# Designing a nanobody against D-alanyl carrier protein

The target is D-alanyl carrier protein from Lactobacillaceae: MDTKTVVLNILEDLSGEDLSSNLDTELFDSAILDSMDTVQLVLELEEQLDVQIPVSEFNREDWKTPQLIINQVESLK

The starting nanobody (both chains are numbered sequentially): QVQLVESGGGLVQAGGSLRLSCAASGSISDFLLVGWYRQAPGKERELVAAIIGYDFEIYADSVKGRFTISRDNAKNTVYLQMNSLKPEDTAVYYCNFIRLIRDGGRRGADDYWGKGTPVTVSS

In silico complex, binder last:
């Protein structure tokens, strides 16, 4: 599966929402994801996409939407 | 094994301020989440504030605008500045740090808790 599909599946599993038509939706200020969902998001991204996300590089502005998460994971490959 | 020691709790009048500290026995730079929870008698433990990564701050609605969390990796310490305190803030406050496990085929998270520091806000 491509990165986009994997990311959207993880986000749906955590949030209960299909975000495939809403890639610019803000995930955190909207409370779509809470703090534990976000920890689990990082864990699942690393596990399913075989990447390491440095703690220093995880931040709201670069990770706040599905599209931004896809972009960040692609840059880590 | 990392140990967490909270300090800075105590008795304070409503409207007052306290600063809690959580000092770690080792480096905190690889902890994905650092944060504070609280538990009042007869209630469930609830999130107060957390930082994910180095600067992604999250606050419970009940403390937003009054409390500030900060993370000082150089001192291996996390702080909670509590302003405009209310009697409803009375609780035992616990720091909580989470680090991801990246150990070969084993994945998960290490979850560390302090012993708690009591805060009492009198009216």
């Amino acid at each position: 599966m491509d990165t986009k599909t994997v990311v959207l599946n993880i986000l749906e599993d955590l949030s209960g929402e299909d975000l495939s038509s809403n890639l610019d939706t803000e995930l955190f200020d909207s409370a779509i994801l809470d703090s534990m969902d976000t920890v689990q998001l990082v864990l699942e991204l690393e596990e399913q996409l075989d990447v390491q996300i440095p703690v220093s590089e995880f931040n709201r502005e670069d990770w706040k939407t599905p599209q931004l998460i896809i972009n960040q994971v692609e840059s880590l490959k | 094994q990392v140990q967490l020691v909270e300090s800075g709790g105590g008795l304070v009048q409503a409207g007052g301020s306290l600063r809690l500290s959580c000092a770690a026995s080792g480096s905190i730079s690889d902890f994905l989440l650092v944060g504070w929870y609280r538990q009042a008698p007869g209630k469930e433990r609830e999130l107060v504030a957390a930082i994910i990564g180095y600067d992604f701050e999250i606050y419970a609605d009940s403390v937003k605008g009054r409390f500030t969390i900060s993370r000082d990796n150089a001192k291996n310490t996390v702080y909670l500045q509590m302003n405009s305190l209310k009697p409803e803030d009375t609780a035992v406050y616990y720091c909580n740090f989470i680090r991801l496990i990246r150990d070969g085929g084993r994945r998960g998270a290490d979850d560390y808790w302090g012993k708690g520091t009591p805060v009492t806000v009198s009216s």

All structures, and all verdicts on whether binding rises, falls or holds, are computed rather than measured.

## Leu32 to Trp, Ile52 to Ser, Phe56 to Ala

What happens when one CDR1 side chain grows and two in CDR2 shrink?

Prediction: The design scores far below the starting nanobody, which remains the incumbent. Originally, Leu32 meets target Val39 and Val42; Ile52 meets target Ser35, Thr38 and Phe58; and Phe56 meets target Phe28, Phe58 and Arg60. Afterwards, no reliable binding arrangement emerges. Disturbing three hydrophobic contact points is a plausible cause, though no one replacement can be blamed.

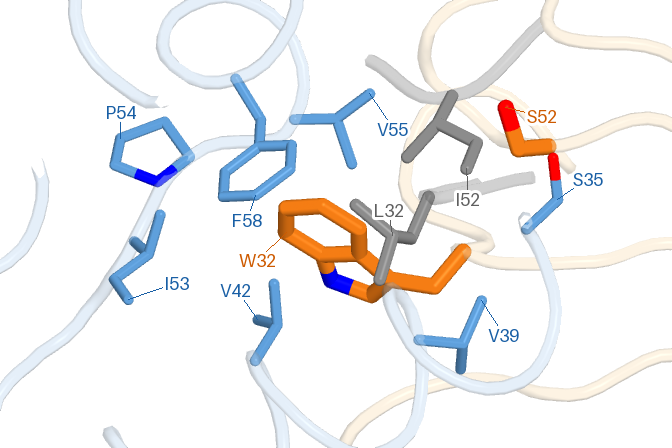
Leu32 to Trp and Ile52 to Ser near target Val39, Val42 and Phe58, with old side chains gray, new ones orange and target residues blue. Dashes in these pictures mark polar contacts in a single prediction; some don't hold up in repeat predictions, and the text doesn't count them.

## Leu33 to Phe, Ile52 to Tyr, Gly53 to Val

How do three larger side chains in CDR1 and CDR2 fare?

Prediction: They greatly underperform the incumbent in silico. Phe33 loses leucine's contact with target Val39, and Tyr52 trades target Thr38 and Phe58 for Met36 and Val39. Val53 fills space that glycine left open, reaching target Thr38, Val42 and their neighbors. Binder Glu57 loses its backbone hydrogen bond to target Arg60, suggesting that the bulk displaces CDR2.

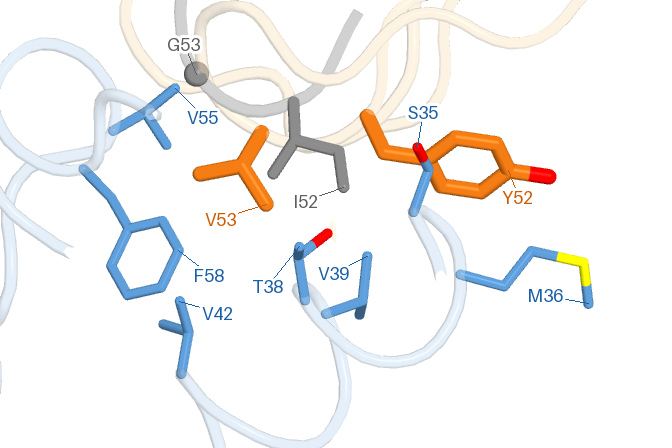
Ile52 to Tyr and Gly53 to Val near target Met36, Thr38, Val39 and Phe58.

## Leu33 to Ala, Phe56 to Met, Arg107 to Leu

What follows from one replacement in each CDR?

Prediction: The combination is predicted to be harmful. Ala33 only grazes target Val39, which leucine covered. Met56 keeps phenylalanine's partners, though without a flat ring, and Leu107 adds target Glu46 to arginine's contact with Glu47. Thinner hydrophobic packing may be responsible.

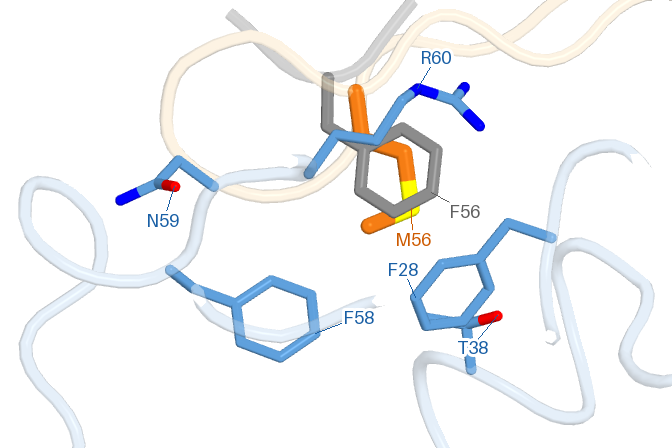
Phe56 to Met near target Phe28, Phe58 and Arg60.

## Asp55 to Gly

What does removing this CDR2 side chain do?

Prediction: It is predicted to destabilize the complex. Aspartate's faint contact with target Phe58 and Asn59 disappears, while binder Arg107 gains a salt bridge to target Glu47. These contacts hardly explain the decline; glycine may loosen the loop.

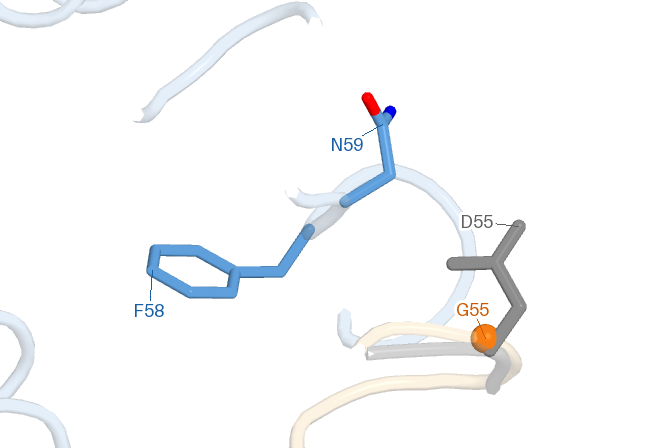
Asp55 to Gly near target Phe58 and Asn59.

## Ala109 to His

How does a ring fare at this CDR3 position?

Prediction: It is predicted to be harmless, and the incumbent stays. Histidine reaches target Val39, whereas alanine had no lasting partner. Binder Ile52 gains target Phe28 and binder Ile58 loses target Ser35, so the changes may cancel.

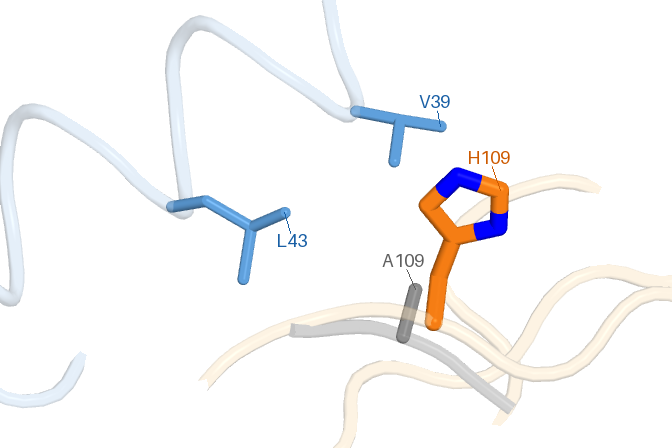
Ala109 to His near target Val39 and Leu43.

## Phe31 to Tyr

What does an added hydroxyl do in CDR1?

Prediction: This design scores below the incumbent. Either ring merely brushes target Val55. Binder Tyr54 exchanges its packing against that valine for backbone hydrogen bonds to target Val55 and Phe58, so the cost may be indirect.

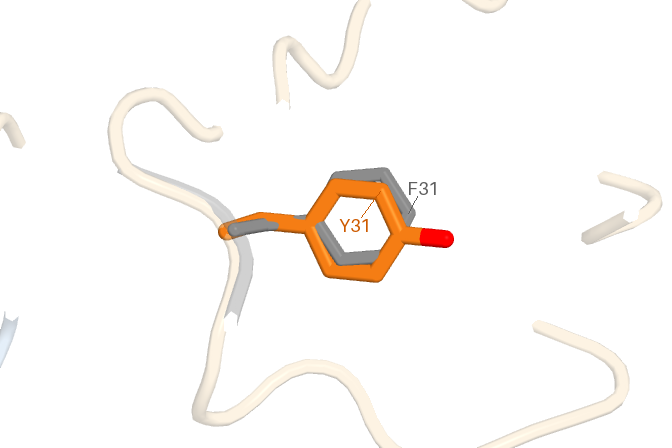
Phe31 to Tyr, with no target residue close enough to show.

## Ile98 to Val

What if this CDR3 side chain loses one carbon?

Prediction: Valine is predicted to be tolerated, without displacing the incumbent. It rests against target Val39 instead of Met36, and one hydrophobic contact apparently substitutes for another.

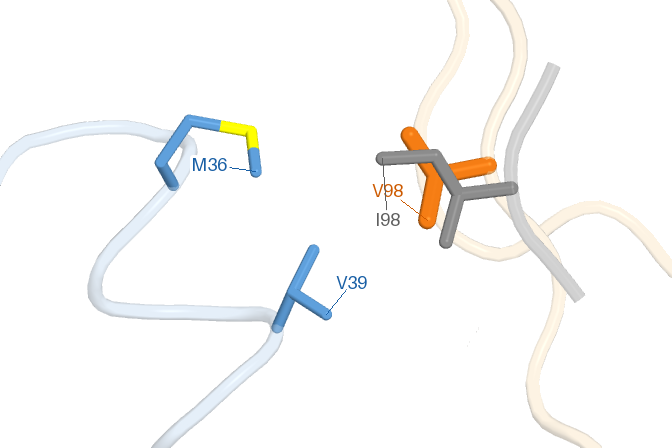
Ile98 to Val near target Met36 and Val39.

## Glu57 to Phe

How does exchanging an acid for an aromatic ring affect CDR2?

Prediction: The design outperforms the incumbent in silico and takes its place. Both residues hydrogen-bond to target Arg60 through the backbone, so contacts do not explain the gain. Shedding a negative charge may suit this acidic target, or phenylalanine may steady the loop.

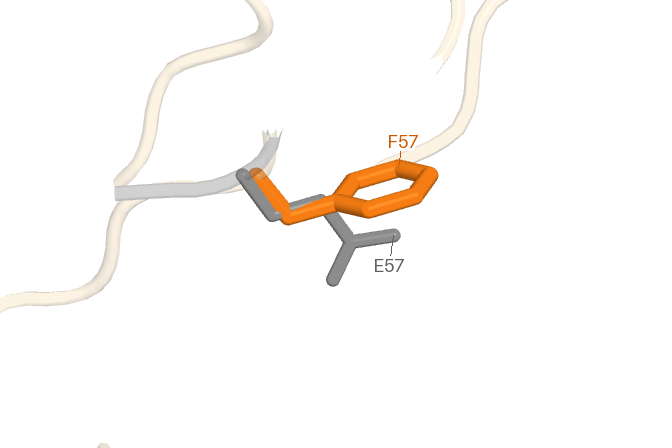
Glu57 to Phe, with no target residue within drawing range.

## Ile52 to Leu

What difference does an isomer make in CDR2?

Prediction: Leucine is predicted to be severely damaging. It touches the same target residues, Ser35, Thr38 and Phe58, but binder Tyr54 again swaps its packing against target Val55 for backbone hydrogen bonds. The site may depend on isoleucine's exact shape, which branches closer to the backbone.

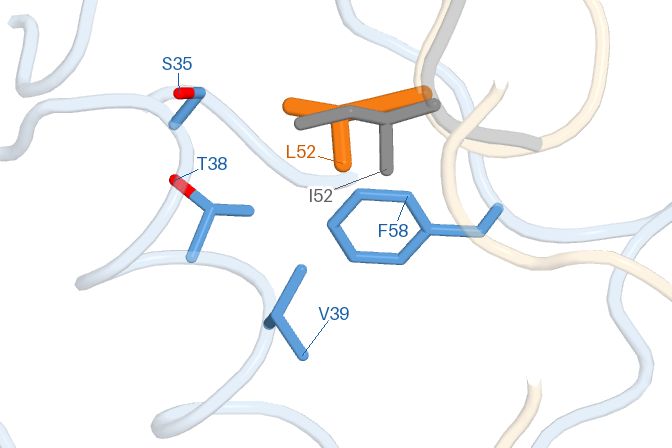
Ile52 to Leu near target Ser35, Thr38 and Phe58.

## Arg107 to Ile, Gly108 to Arg, Ala109 to His

What comes of rewriting three consecutive CDR3 residues?

Prediction: The set is predicted to stabilize the complex and becomes the incumbent, retaining Phe57. Ile107 lies against target Leu43, Glu46 and Glu47, where arginine met only Glu47. Arg108, like glycine, just skims target Leu43. His109 meets target Val39 and Leu43 and hydrogen-bonds to Gln40. Binder Arg102 moves its salt bridge from target Glu46 to Asp50.

Fuller coverage of this helix probably helps. His109 alone was neutral, and neither other replacement is isolated.

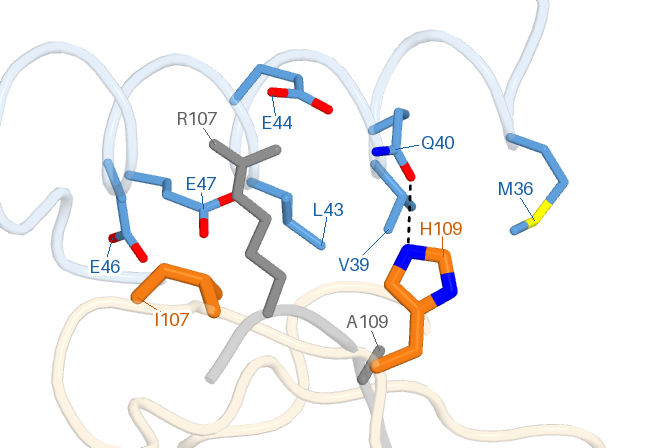
Arg107 to Ile and Ala109 to His near target Val39, Gln40, Leu43, Glu46 and Glu47.

## Phe57 to Pro, Leu100 to Arg, Asp111 to Ala

How does a proline in CDR2 combine with two charge changes in CDR3?

Prediction: The design scores far below the incumbent. The nanobody repositions, and Pro57, which has no backbone NH, loses the hydrogen bond to target Arg60. Arg100 forms a salt bridge with target Glu46 but abandons leucine's partners, target Val42 and Leu43. Position 111 stays clear of the target. The new charge pairing seems unable to offset the losses.

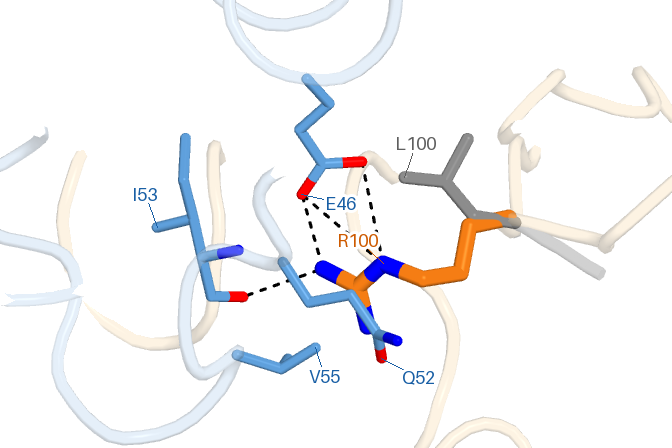
Leu100 to Arg near target Glu46, Gln52 and Ile53, with the old binder overlaid on the new pose.

## Ser29 to Gly, Tyr54 to Ile, Arg102 to Ser

What happens with a smaller side chain in each CDR?

Prediction: Together they are predicted to be very harmful. Position 29 remains peripheral. Ile54 keeps target Ser56 and gains Asn59, but loses Val55. Ser102 gives up arginine's salt bridge to target Asp50, and binder Phe57 loses its bond to target Arg60. Any of these losses could contribute.

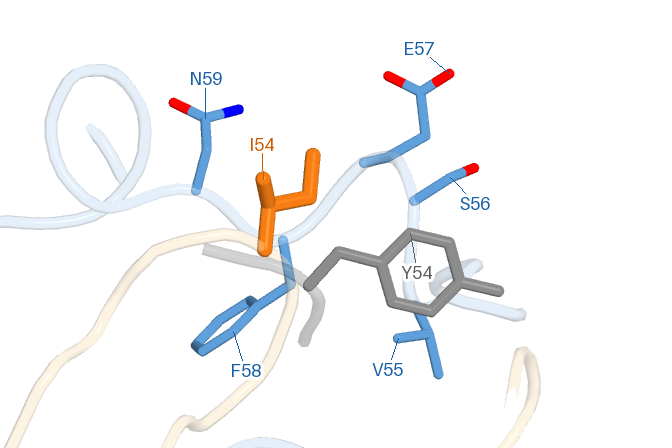
Tyr54 to Ile near target Val55, Ser56, Phe58 and Asn59.

## Leu32 to Pro, Ile52 to Leu, Leu100 to Gly

How does the interface respond to replacing three aliphatic residues?

Prediction: The design underperforms the incumbent in silico by a wide margin. The nanobody settles differently: Pro32 leaves target Val39 and Val42 for Val55 and Phe58, Leu52 loses target Ser35 and Thr38, and Gly100 exchanges hydrophobic packing for a backbone hydrogen bond to target Gln52. Leu52 was already costly alone, so the others' shares are unclear.

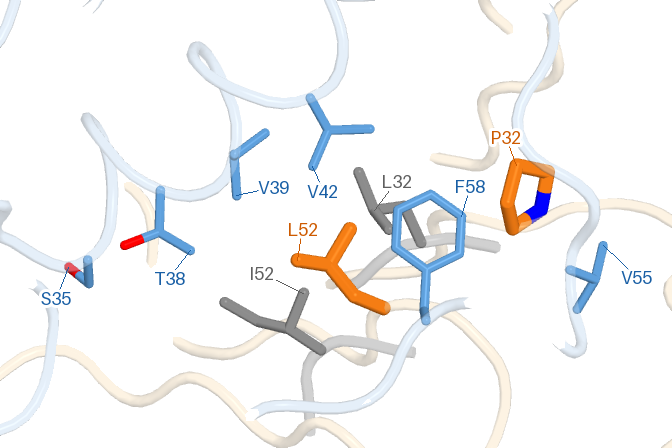
Ile52 to Leu and Leu32 to Pro near target Thr38, Val39, Val42 and Phe58.

## Leu33 to Val

What does shortening this CDR1 side chain do?

Prediction: It is predicted to destabilize the complex greatly. Valine makes only glancing contact with target Val39, and the nanobody moves, with binder Leu32 also losing that partner. Given the earlier designs carrying Phe33 and Ala33, leucine's size and shape probably help seat the binder.

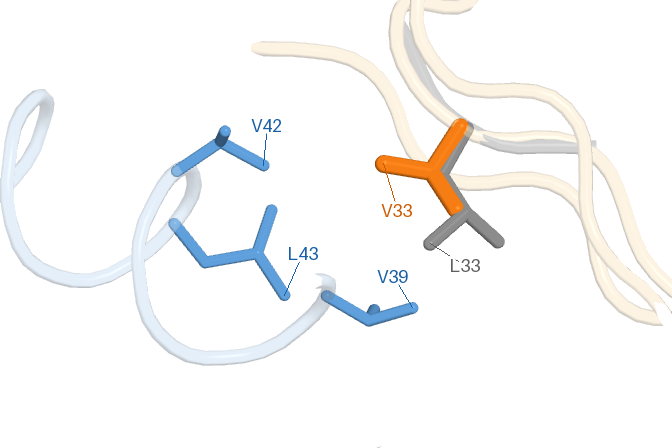
Leu33 to Val near target Val39, Val42 and Leu43, with the old binder superimposed on the new pose.

## Ile52 to Tyr

How does this aromatic replacement in CDR2 fare alone?

Prediction: Tyrosine scores far below the incumbent. It keeps isoleucine's partners and adds a hydrogen bond to the backbone of target Ser35, while binder Ile58 loses that serine. As with leucine, fit appears to matter more than retaining contacts.

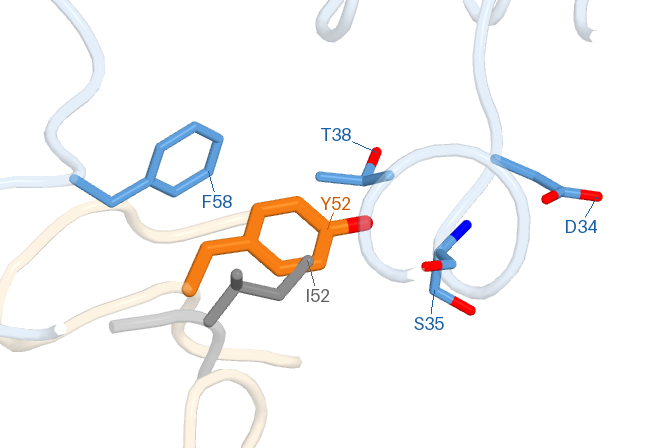
Ile52 to Tyr near target Ser35, Thr38 and Phe58.

## Ile107 to Val

What if this CDR3 side chain is trimmed?

Prediction: The replacement is predicted to be neutral, so Ile107 stays. Valine still covers target Leu43, Glu46 and Glu47, adding a backbone hydrogen bond to Glu47. Binder Arg102 returns its salt bridge from target Asp50 to Glu46. Either branched side chain seems sufficient.

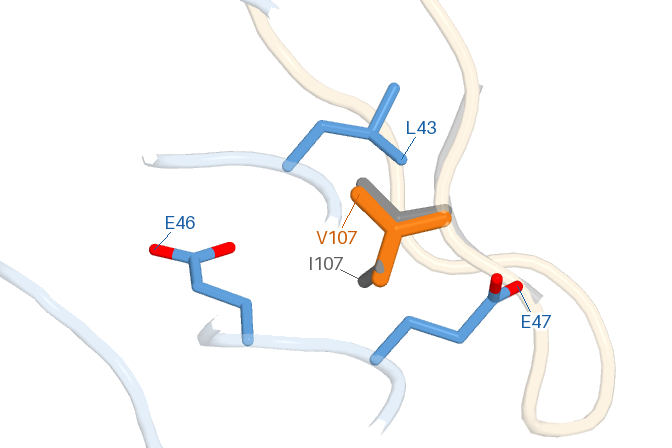
Ile107 to Val near target Leu43, Glu46 and Glu47.

## The final design and what the target wants

The best design carries Glu57 to Phe, Arg107 to Ile, Gly108 to Arg and Ala109 to His. It scores far above the start, with a confidently modelled interface.

Its sequence is: QVQLVESGGGLVQAGGSLRLSCAASGSISDFLLVGWYRQAPGKERELVAAIIGYDFFIYADSVKGRFTISRDNAKNTVYLQMNSLKPEDTAVYYCNFIRLIRDGGRIRHDDYWGKGTPVTVSS

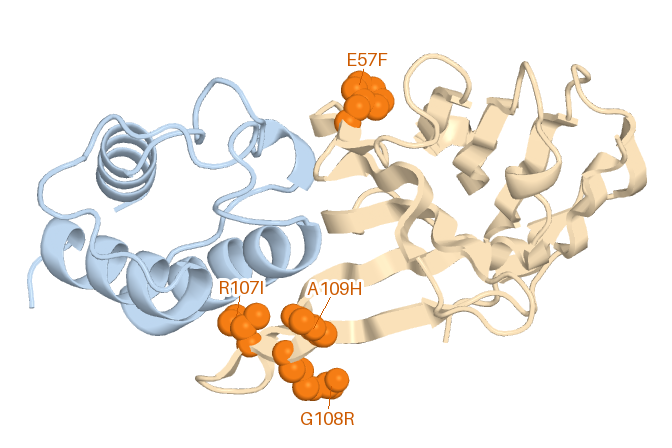
The final complex, with the target pale blue, the binder pale orange and side chains that differ from the start as orange spheres.

The predictions favor closely fitted hydrophobic side chains over target Val39, Val42 and Leu43, supplied by binder Leu32, Leu33 and Leu100. In CDR2 they favor Ile52 against target Ser35, Thr38 and Phe58, flanked by aromatic Tyr54 and Phe56, with Phe57 keeping the backbone bond to target Arg60. Support is clearest for binder Leu33 and Ile52, each replaced on its own.

In CDR3, they favor Ile or Val at 98 and 107, the latter tested alongside Arg108 and His109, and retain Arg102 near target Glu46 and Asp50. They disfavor reshaping binder positions 33 or 52, putting glycine at 55 or tyrosine at 31, and giving up hydrophobic fit for an extra polar bond.